# Recognizing a DUF2185 domain with a helical minibinder

The site on this DUF2185 domain-containing protein from Pseudomonadota posed a mixed chemical problem. Its strands offered nonpolar side chains and exposed backbone groups, with acidic residues along the margins. A binder had to cover the greasy surface without stranding the polar groups around it.

Target sequence: MLWKFEDPQNVAVFVNRRAIQDGGWIARVVHDDDDGAWQFHAHGSEEVDEKDIMILSLRNIVKKDSTIMQLADLPYGWHAWRETKSSPWKRGKRV

Starting binder, 86 residues: VNEELIDFIENVFRLLLRRLKKYAKKDLKSIEKFSKIAPNIFTQLREMVEEEVEDEEEKKELRKLISEMEDEFEEEVEEVKEEARR

Predicted starting complex, target first:
């Protein structure tokens, strides 16, 4: 696998456990403008329960969903989303 | 294996500190909200050590590292709260 992120494979990232467990999928990705942190959110995430917040390596996220590699060039301050696990990623600048 | 895990644990600690500094620039409520998330993260790291490390002496060393990091994080939380109250 050719690693495309500028971040190292073992960089720590935030993930909602519902996005990676119990039939969930990663529905939204945020690349924060301040500190460059990555966040991976589940579908229907209007309010995040603090107990659902986990940290994983970016490599583990890509292992769980290889389409995440398509977002390696997502700029600071942008986010990406999709309606279903099989839908193409859409992207835009966060307000 | 242990070097890779140690590197990841250190990456997590750096992320938490960087996030704390971000919230320190906003307000006290943001600091407090984030400080409530961090204990769950340190618990996750401890669970990872228990699941992934077989050697008991290595487990002891990593448990100590995580505890020292958590103590340092909590000290930093109090420091940024004091600065925010000023």

All structures and binding effects described here were computed, and would need confirmation by experiment.

In the starting model, the binder's first helix laid Phe8, Val12 and Leu15 across a patch formed by the target's Ala12, Phe14, Ile55 and Leu56. Binder Asn11 hydrogen-bonded to target Asn10, while binder Arg19 and Lys22 paired with the target's Asp32, Asp34 and Asp35. From the second helix, Ile37, Ile41 and Gln44 met the target's Glu50 and its strand from Ile53 to Ile55. Each variant was compared with the template, meaning the best design up to that point, and every replacement was in the binder.

## Phenylalanine in place of Leu16, histidine in place of Arg18, arginine in place of Lys36

The predicted result of these replacements was a large setback. Phe16 lay against the target's Phe14 and Ile55, where leucine had only grazed Ile55. His18 stayed beside target Asp35, and Arg36 formed a salt bridge with target Glu50, while binder Gln44 lost touch with target Met54. The mostly richer contacts did not explain the outcome, and the starting design remained the template.

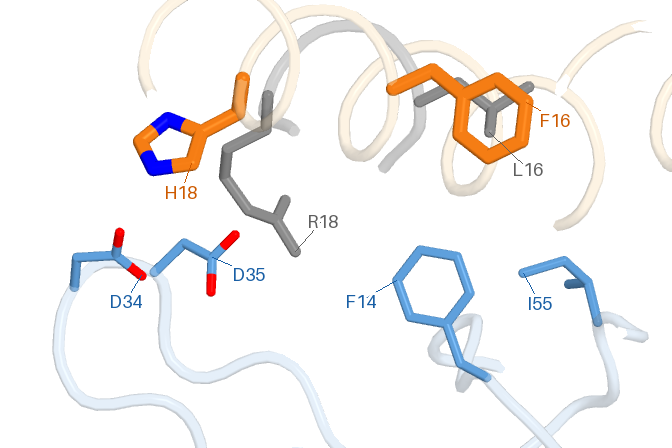
Histidine in place of Arg18 and phenylalanine in place of Leu16, with old side chains gray, new ones orange, and the target's Phe14, Asp34, Asp35 and Ile55 blue. Throughout, dashed lines are the polar contacts of just the one model drawn; some don't hold up in repeat predictions, and the text doesn't count them.

## Tyrosine in place of Phe8, phenylalanine in place of Leu15, isoleucine in place of Arg18

This combination was likely, by the model, to be highly detrimental to binding, and no reliable bound arrangement emerged. Phe8 had rested on the target's Ala12, Ile55, Leu56 and Ser57, Leu15 on Ala12 and Phe14, and Arg18 on Asp35. An added hydroxyl or a bulkier ring may have crowded the patch, though the effects could not be separated.

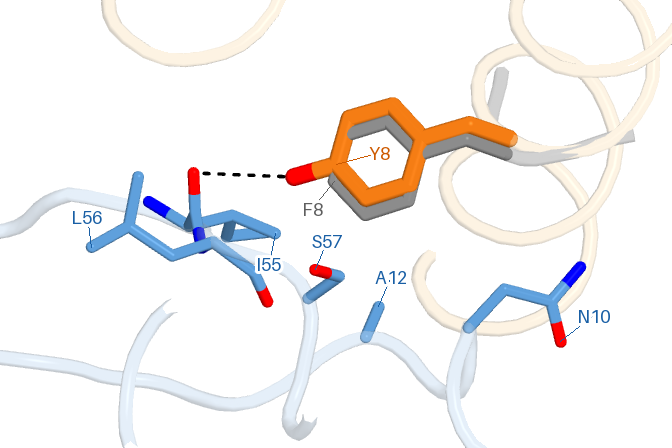
Tyrosine in place of Phe8, shown with the target's Asn10, Ala12, Ile55, Leu56 and Ser57.

## Histidine in place of Gln44

This replacement strengthened predicted binding, and the variant became the template. Glutamine had touched target Met54 and hydrogen-bonded to the backbone of Ile55, whereas histidine only brushed Met54, Ile55 and Leu56. Elsewhere, binder Leu15 and Leu16 settled against target Ile55 and binder Lys33 reached target Glu50, although binder Ile41 left Met54. The benefit may therefore have come from better seating of the helices, which outweighed a lost hydrogen bond.

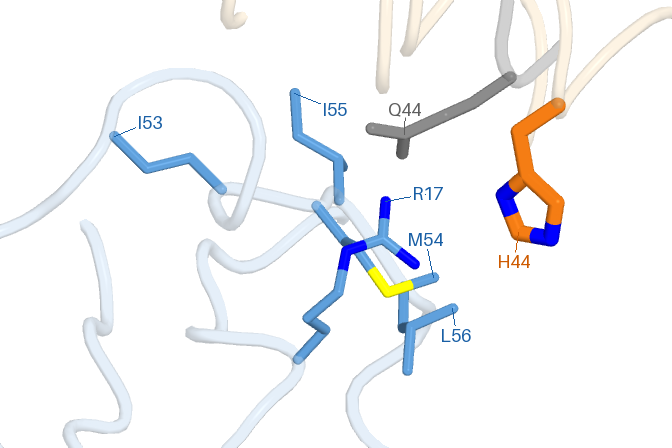
Histidine in place of Gln44, shown with the target's Met54, Ile55 and Leu56.

## Alanine in place of Val12

In summary, the computed change was neutral, and valine was retained. The smaller side chain still reached target Ile55. Binder Leu15 gained contact with target Val13 and binder His44 with Met54, while binder Lys33 left Glu50. Valine's extra methyl groups appeared dispensable.

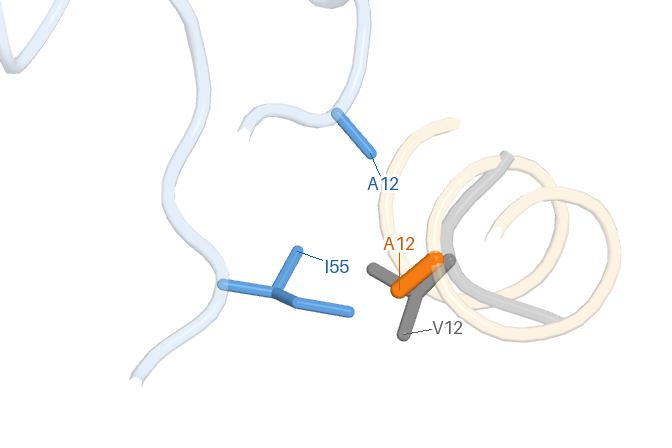
Alanine in place of the binder's Val12, shown with the target's Ala12 and Ile55.

## Aspartate in place of Lys64

Relative to the template, this replacement was predicted to be neutral and was not kept. Neither side chain made lasting contact with the target from this position in the third helix, which probably explained why reversing the charge mattered so little.

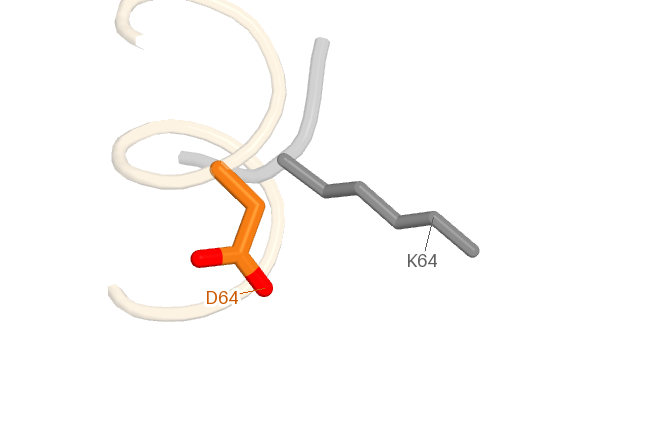
Aspartate in place of Lys64, with no target residue near enough to be drawn.

## Asparagine in place of Phe8, isoleucine in place of Val12, asparagine in place of Arg19

Together these greatly weakened modelled binding. Asn8 merely grazed target Asn10, abandoning the surface that the phenyl ring had covered. Ile12 kept contact with target Ile55, and Asn19 stayed against target Phe14 but lost the salt bridges to Asp32 and Asp35. Binder Lys22 picked up Asp32, among other small gains. Uncovering the nonpolar patch was a plausible cause, with the lost charge possibly contributing.

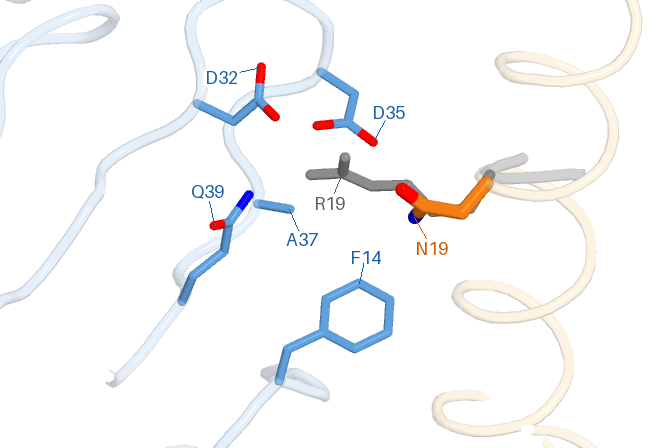
Asparagine in place of Arg19, shown with the target's Phe14, Asp32 and Asp35.

## Serine in place of Asn11

The prediction for this lone replacement was a severe setback. Asparagine had hydrogen-bonded to the backbone of target Asn10, while the shorter serine bonded to the backbone of target Ala12. Binder Val12 gained contact with that alanine and binder Lys22 paired with Asp32, but binder Phe8 and Leu15 both lost target Ile55. The length of the asparagine may have held the helix in register, so that one backbone hydrogen bond could not substitute for another.

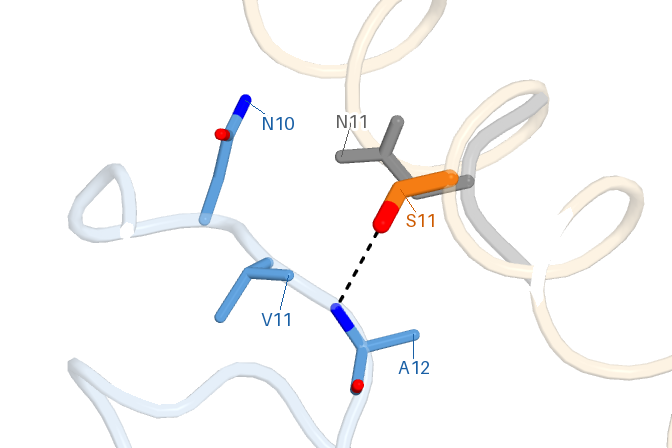
Serine in place of Asn11, shown with the target's Asn10, Val11 and Ala12.

## Leucine in place of Glu4, methionine in place of Asn11, aspartate in place of Phe34

This variant was expected to be very damaging to binding, and its model gave no dependable complex. In the template, Glu4 had paired with target Arg59, Asn11 had bonded to the Asn10 backbone, and Phe34 had leaned on target Phe14. The new side chains were chemically unsuited to those roles, with nonpolar groups replacing polar ones and a charge replacing a ring. Any of them could have contributed.

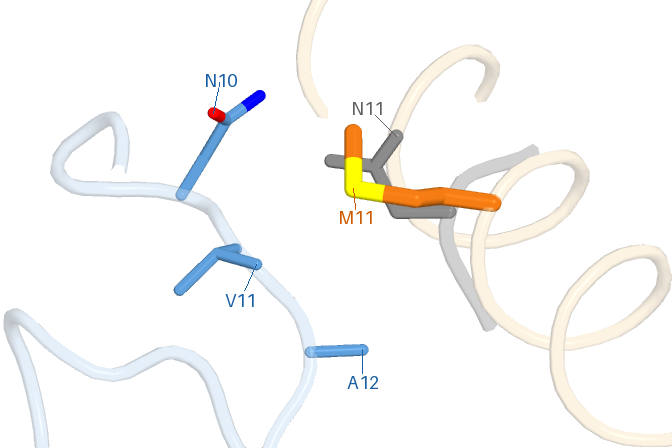
Methionine in place of Asn11, shown with the target's Asn10, Val11 and Ala12.

## Serine in place of Val1, glutamine in place of Glu3, aspartate in place of Glu4

These replacements improved predicted binding, and all were carried into the new template. Positions 1 and 3 made no sustained contact with the target before or after, and Asp4 preserved the salt bridge to target Arg59. The contacts thus left the gain unexplained. Serine and aspartate often stabilize the start of a helix, but no replacement could be credited individually.

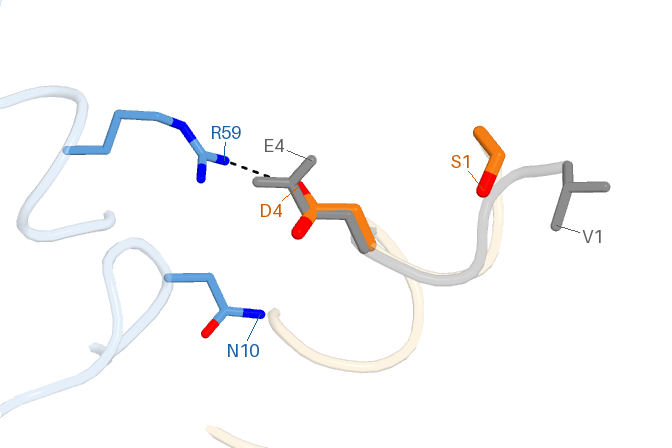
Aspartate in place of Glu4 and serine in place of Val1, shown with the target's Asn10 and Arg59.

## Methionine in place of Phe8, glutamate in place of Leu16, phenylalanine in place of Ile37

The computed outcome was a major setback, with no trustworthy placement of the binder. The variant removed the ring from position 8, put a carboxylate where Leu16 had touched target Ile55, and enlarged the residue facing target Glu50 and Ile53. Burying a charge against isoleucine would be costly, though that was only one possible cause.

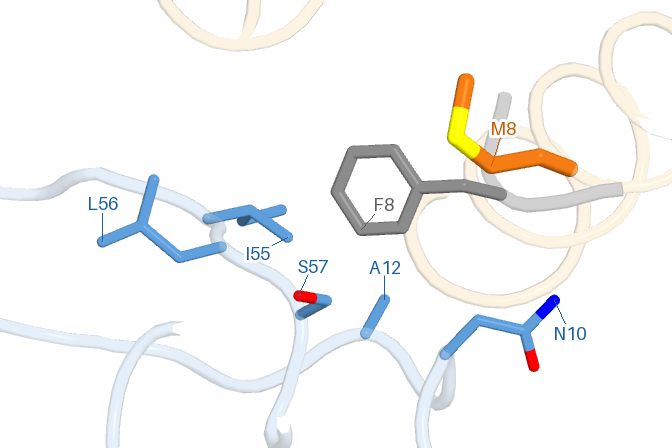
Methionine in place of Phe8, with the variant laid onto the earlier design's pose beside the target's Ala12, Ile55, Leu56 and Ser57.

## Isoleucine in place of Lys26, valine in place of Ile37, lysine in place of Glu79

This set was likely to be neutral for binding, according to the model, and the template stood. Val37 touched the target's Glu50 and Ile53 just as isoleucine had, suggesting that a slightly smaller branched side chain sufficed. Positions 26 and 79 remained without steady partners on the target.

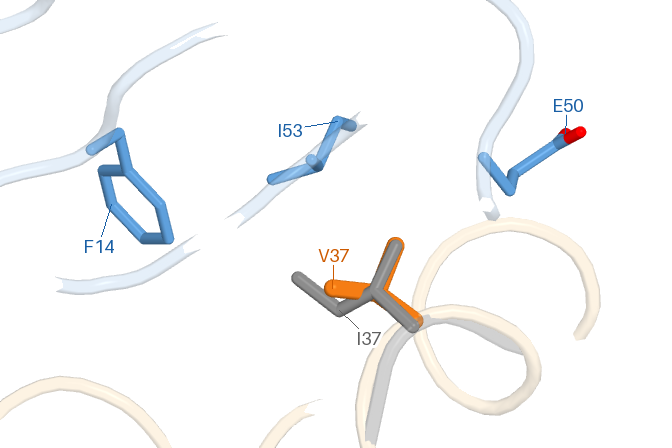
Valine in place of Ile37, shown with the target's Phe14, Glu50 and Ile53.

## Alanine in place of Val12, on the newer template

The replacement left predicted binding essentially unchanged and was not adopted. Alanine again kept contact with target Ile55, and binder Leu15 again reached target Val13. Binder Asn40 also gained a hydrogen bond to the backbone of target Lys51, without evident benefit.

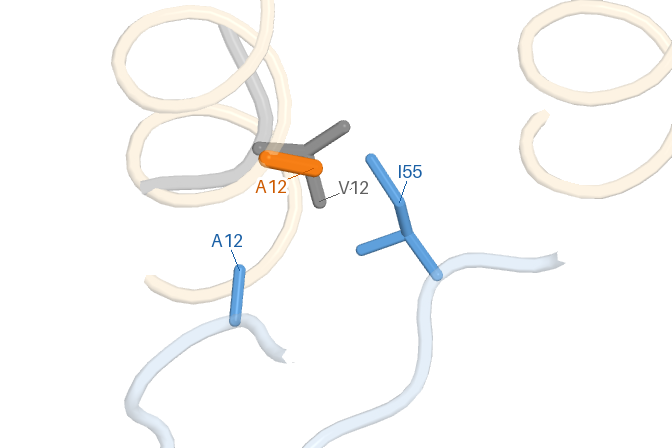
Alanine in place of the binder's Val12, shown with the target's Ala12 and Ile55.

## Glutamine in place of Asp7, phenylalanine in place of Lys33, valine in place of Ile37

The modelled change was neutral overall, so the template stayed. Gln7, like aspartate, only skimmed target Asn10, and Val37 kept isoleucine's partners. Phe33 touched target Ile53 as well as Glu50, and binder Ile41 regained target Met54. Extra nonpolar contact along this edge apparently added little.

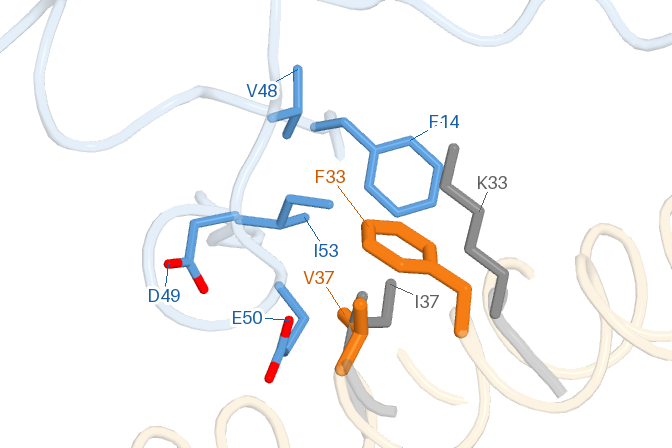
Valine in place of Ile37 and phenylalanine in place of Lys33, shown with the target's Phe14, Glu50 and Ile53.

## Serine in place of Asn11, leucine in place of His44, lysine in place of Glu83

This combination sharply reduced predicted binding. Ser11 again exchanged the backbone of target Asn10 for that of Ala12, and also touched target Val11. Leu44 lost histidine's light contacts, and position 83 remained off the interface. Despite gains by binder Asp4, Val12 and Leu15, binder Leu16 slipped from target Ile55. Serine had been very costly alone, which made it the leading suspect.

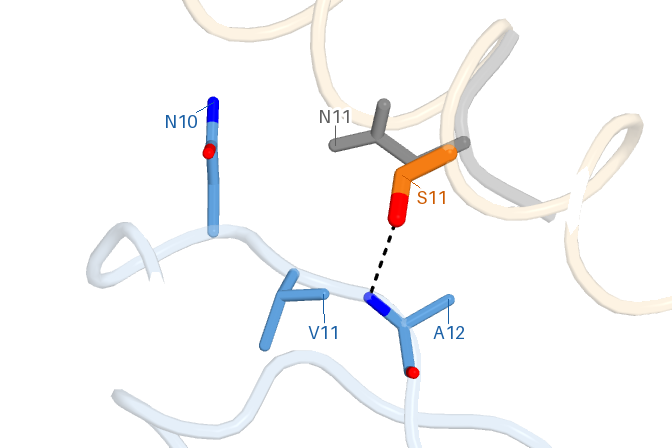
Serine in place of Asn11, shown with the target's Asn10, Val11 and Ala12.

## Leucine in place of Phe8, aspartate in place of Asn11, proline in place of Asn40

The calculation indicated a large setback. Leu8 kept only target Ala12 from the ring's former partners, and Asp11, like serine, bonded to the Ala12 backbone. Pro40 grazed target Lys51 as asparagine had, though proline could have strained the second helix. Binder His44 gained a hydrogen bond to the Ile55 backbone, but binder Leu15 and Leu16 lost that residue and binder Asp4 lost Arg59. The pattern again suggested a displaced first helix.

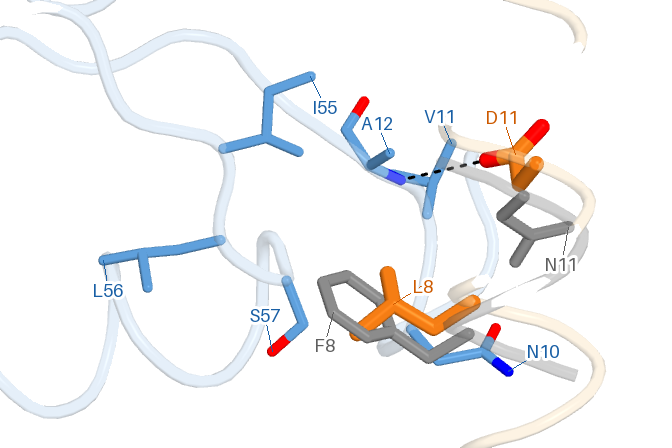
Leucine in place of Phe8 and aspartate in place of Asn11, shown with the target's Asn10, Ala12, Ile55 and Leu56.

## Arginine in place of Leu15, serine in place of Arg19, methionine in place of Ile37

Against the template, these replacements were expected to be neutral and were not kept. Arg15 gave up target Ile55 but lay along Ala12, Phe14 and Ala37, forming a salt bridge and a backbone hydrogen bond with Asp35. Ser19 retained target Phe14 and traded its salt bridges for a hydrogen bond to Asp35, while Met37 kept isoleucine's contacts. Binder Lys22 switched from Asp34 to Asp32 and Asp35, and binder Asp4 and Arg18 lost their salt bridges. Positive charge supplied from other positions may have compensated for Arg19.

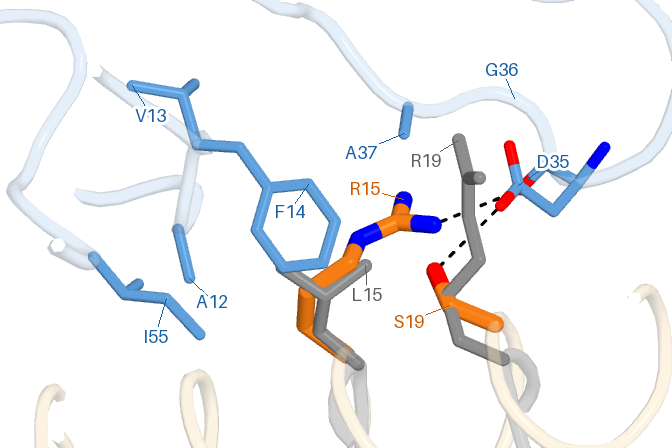
Arginine in place of Leu15 and serine in place of Arg19, shown with the target's Ala12, Phe14, Asp35 and Ala37.

## The resulting design and the preferences of the site

The best design carried serine in place of Val1, glutamine in place of Glu3, aspartate in place of Glu4 and histidine in place of Gln44. It was predicted to bind better than the start, through a confidently modelled interface.

Final binder: SNQDLIDFIENVFRLLLRRLKKYAKKDLKSIEKFSKIAPNIFTHLREMVEEEVEDEEEKKELRKLISEMEDEFEEEVEEVKEEARR

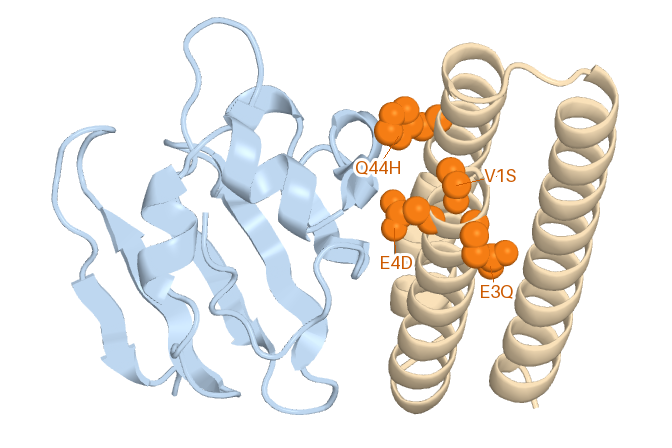
The final complex, with the target pale blue, the binder pale orange and the side chains that differ from the start as orange spheres.

The predictions favored a first helix seated on the target's Ala12, Phe14 and Ile55. The clearest requirement was binder Asn11, bonded to the backbone of target Asn10. Phenylalanine appeared preferred at position 8, since every variant lacking it fared much worse, although it was never replaced alone. Binder Leu15, Leu16, Phe34 and Ile41 completed the nonpolar cover. Position 12 accepted alanine or valine, and position 37 accepted isoleucine, valine or methionine.

At the margins, the models favored positive side chains facing the target's Asp32, Asp34 and Asp35, supplied by Arg18, Arg19 and Lys22 but open to rearrangement. Histidine outperformed glutamine at position 44, and the Ser1, Gln3 and Asp4 combination helped, with the aspartate facing target Arg59. The predictions argued against disturbing positions 8 and 11, against bringing acidic side chains onto the nonpolar patch, and against assuming that added contacts alone would make a better binder.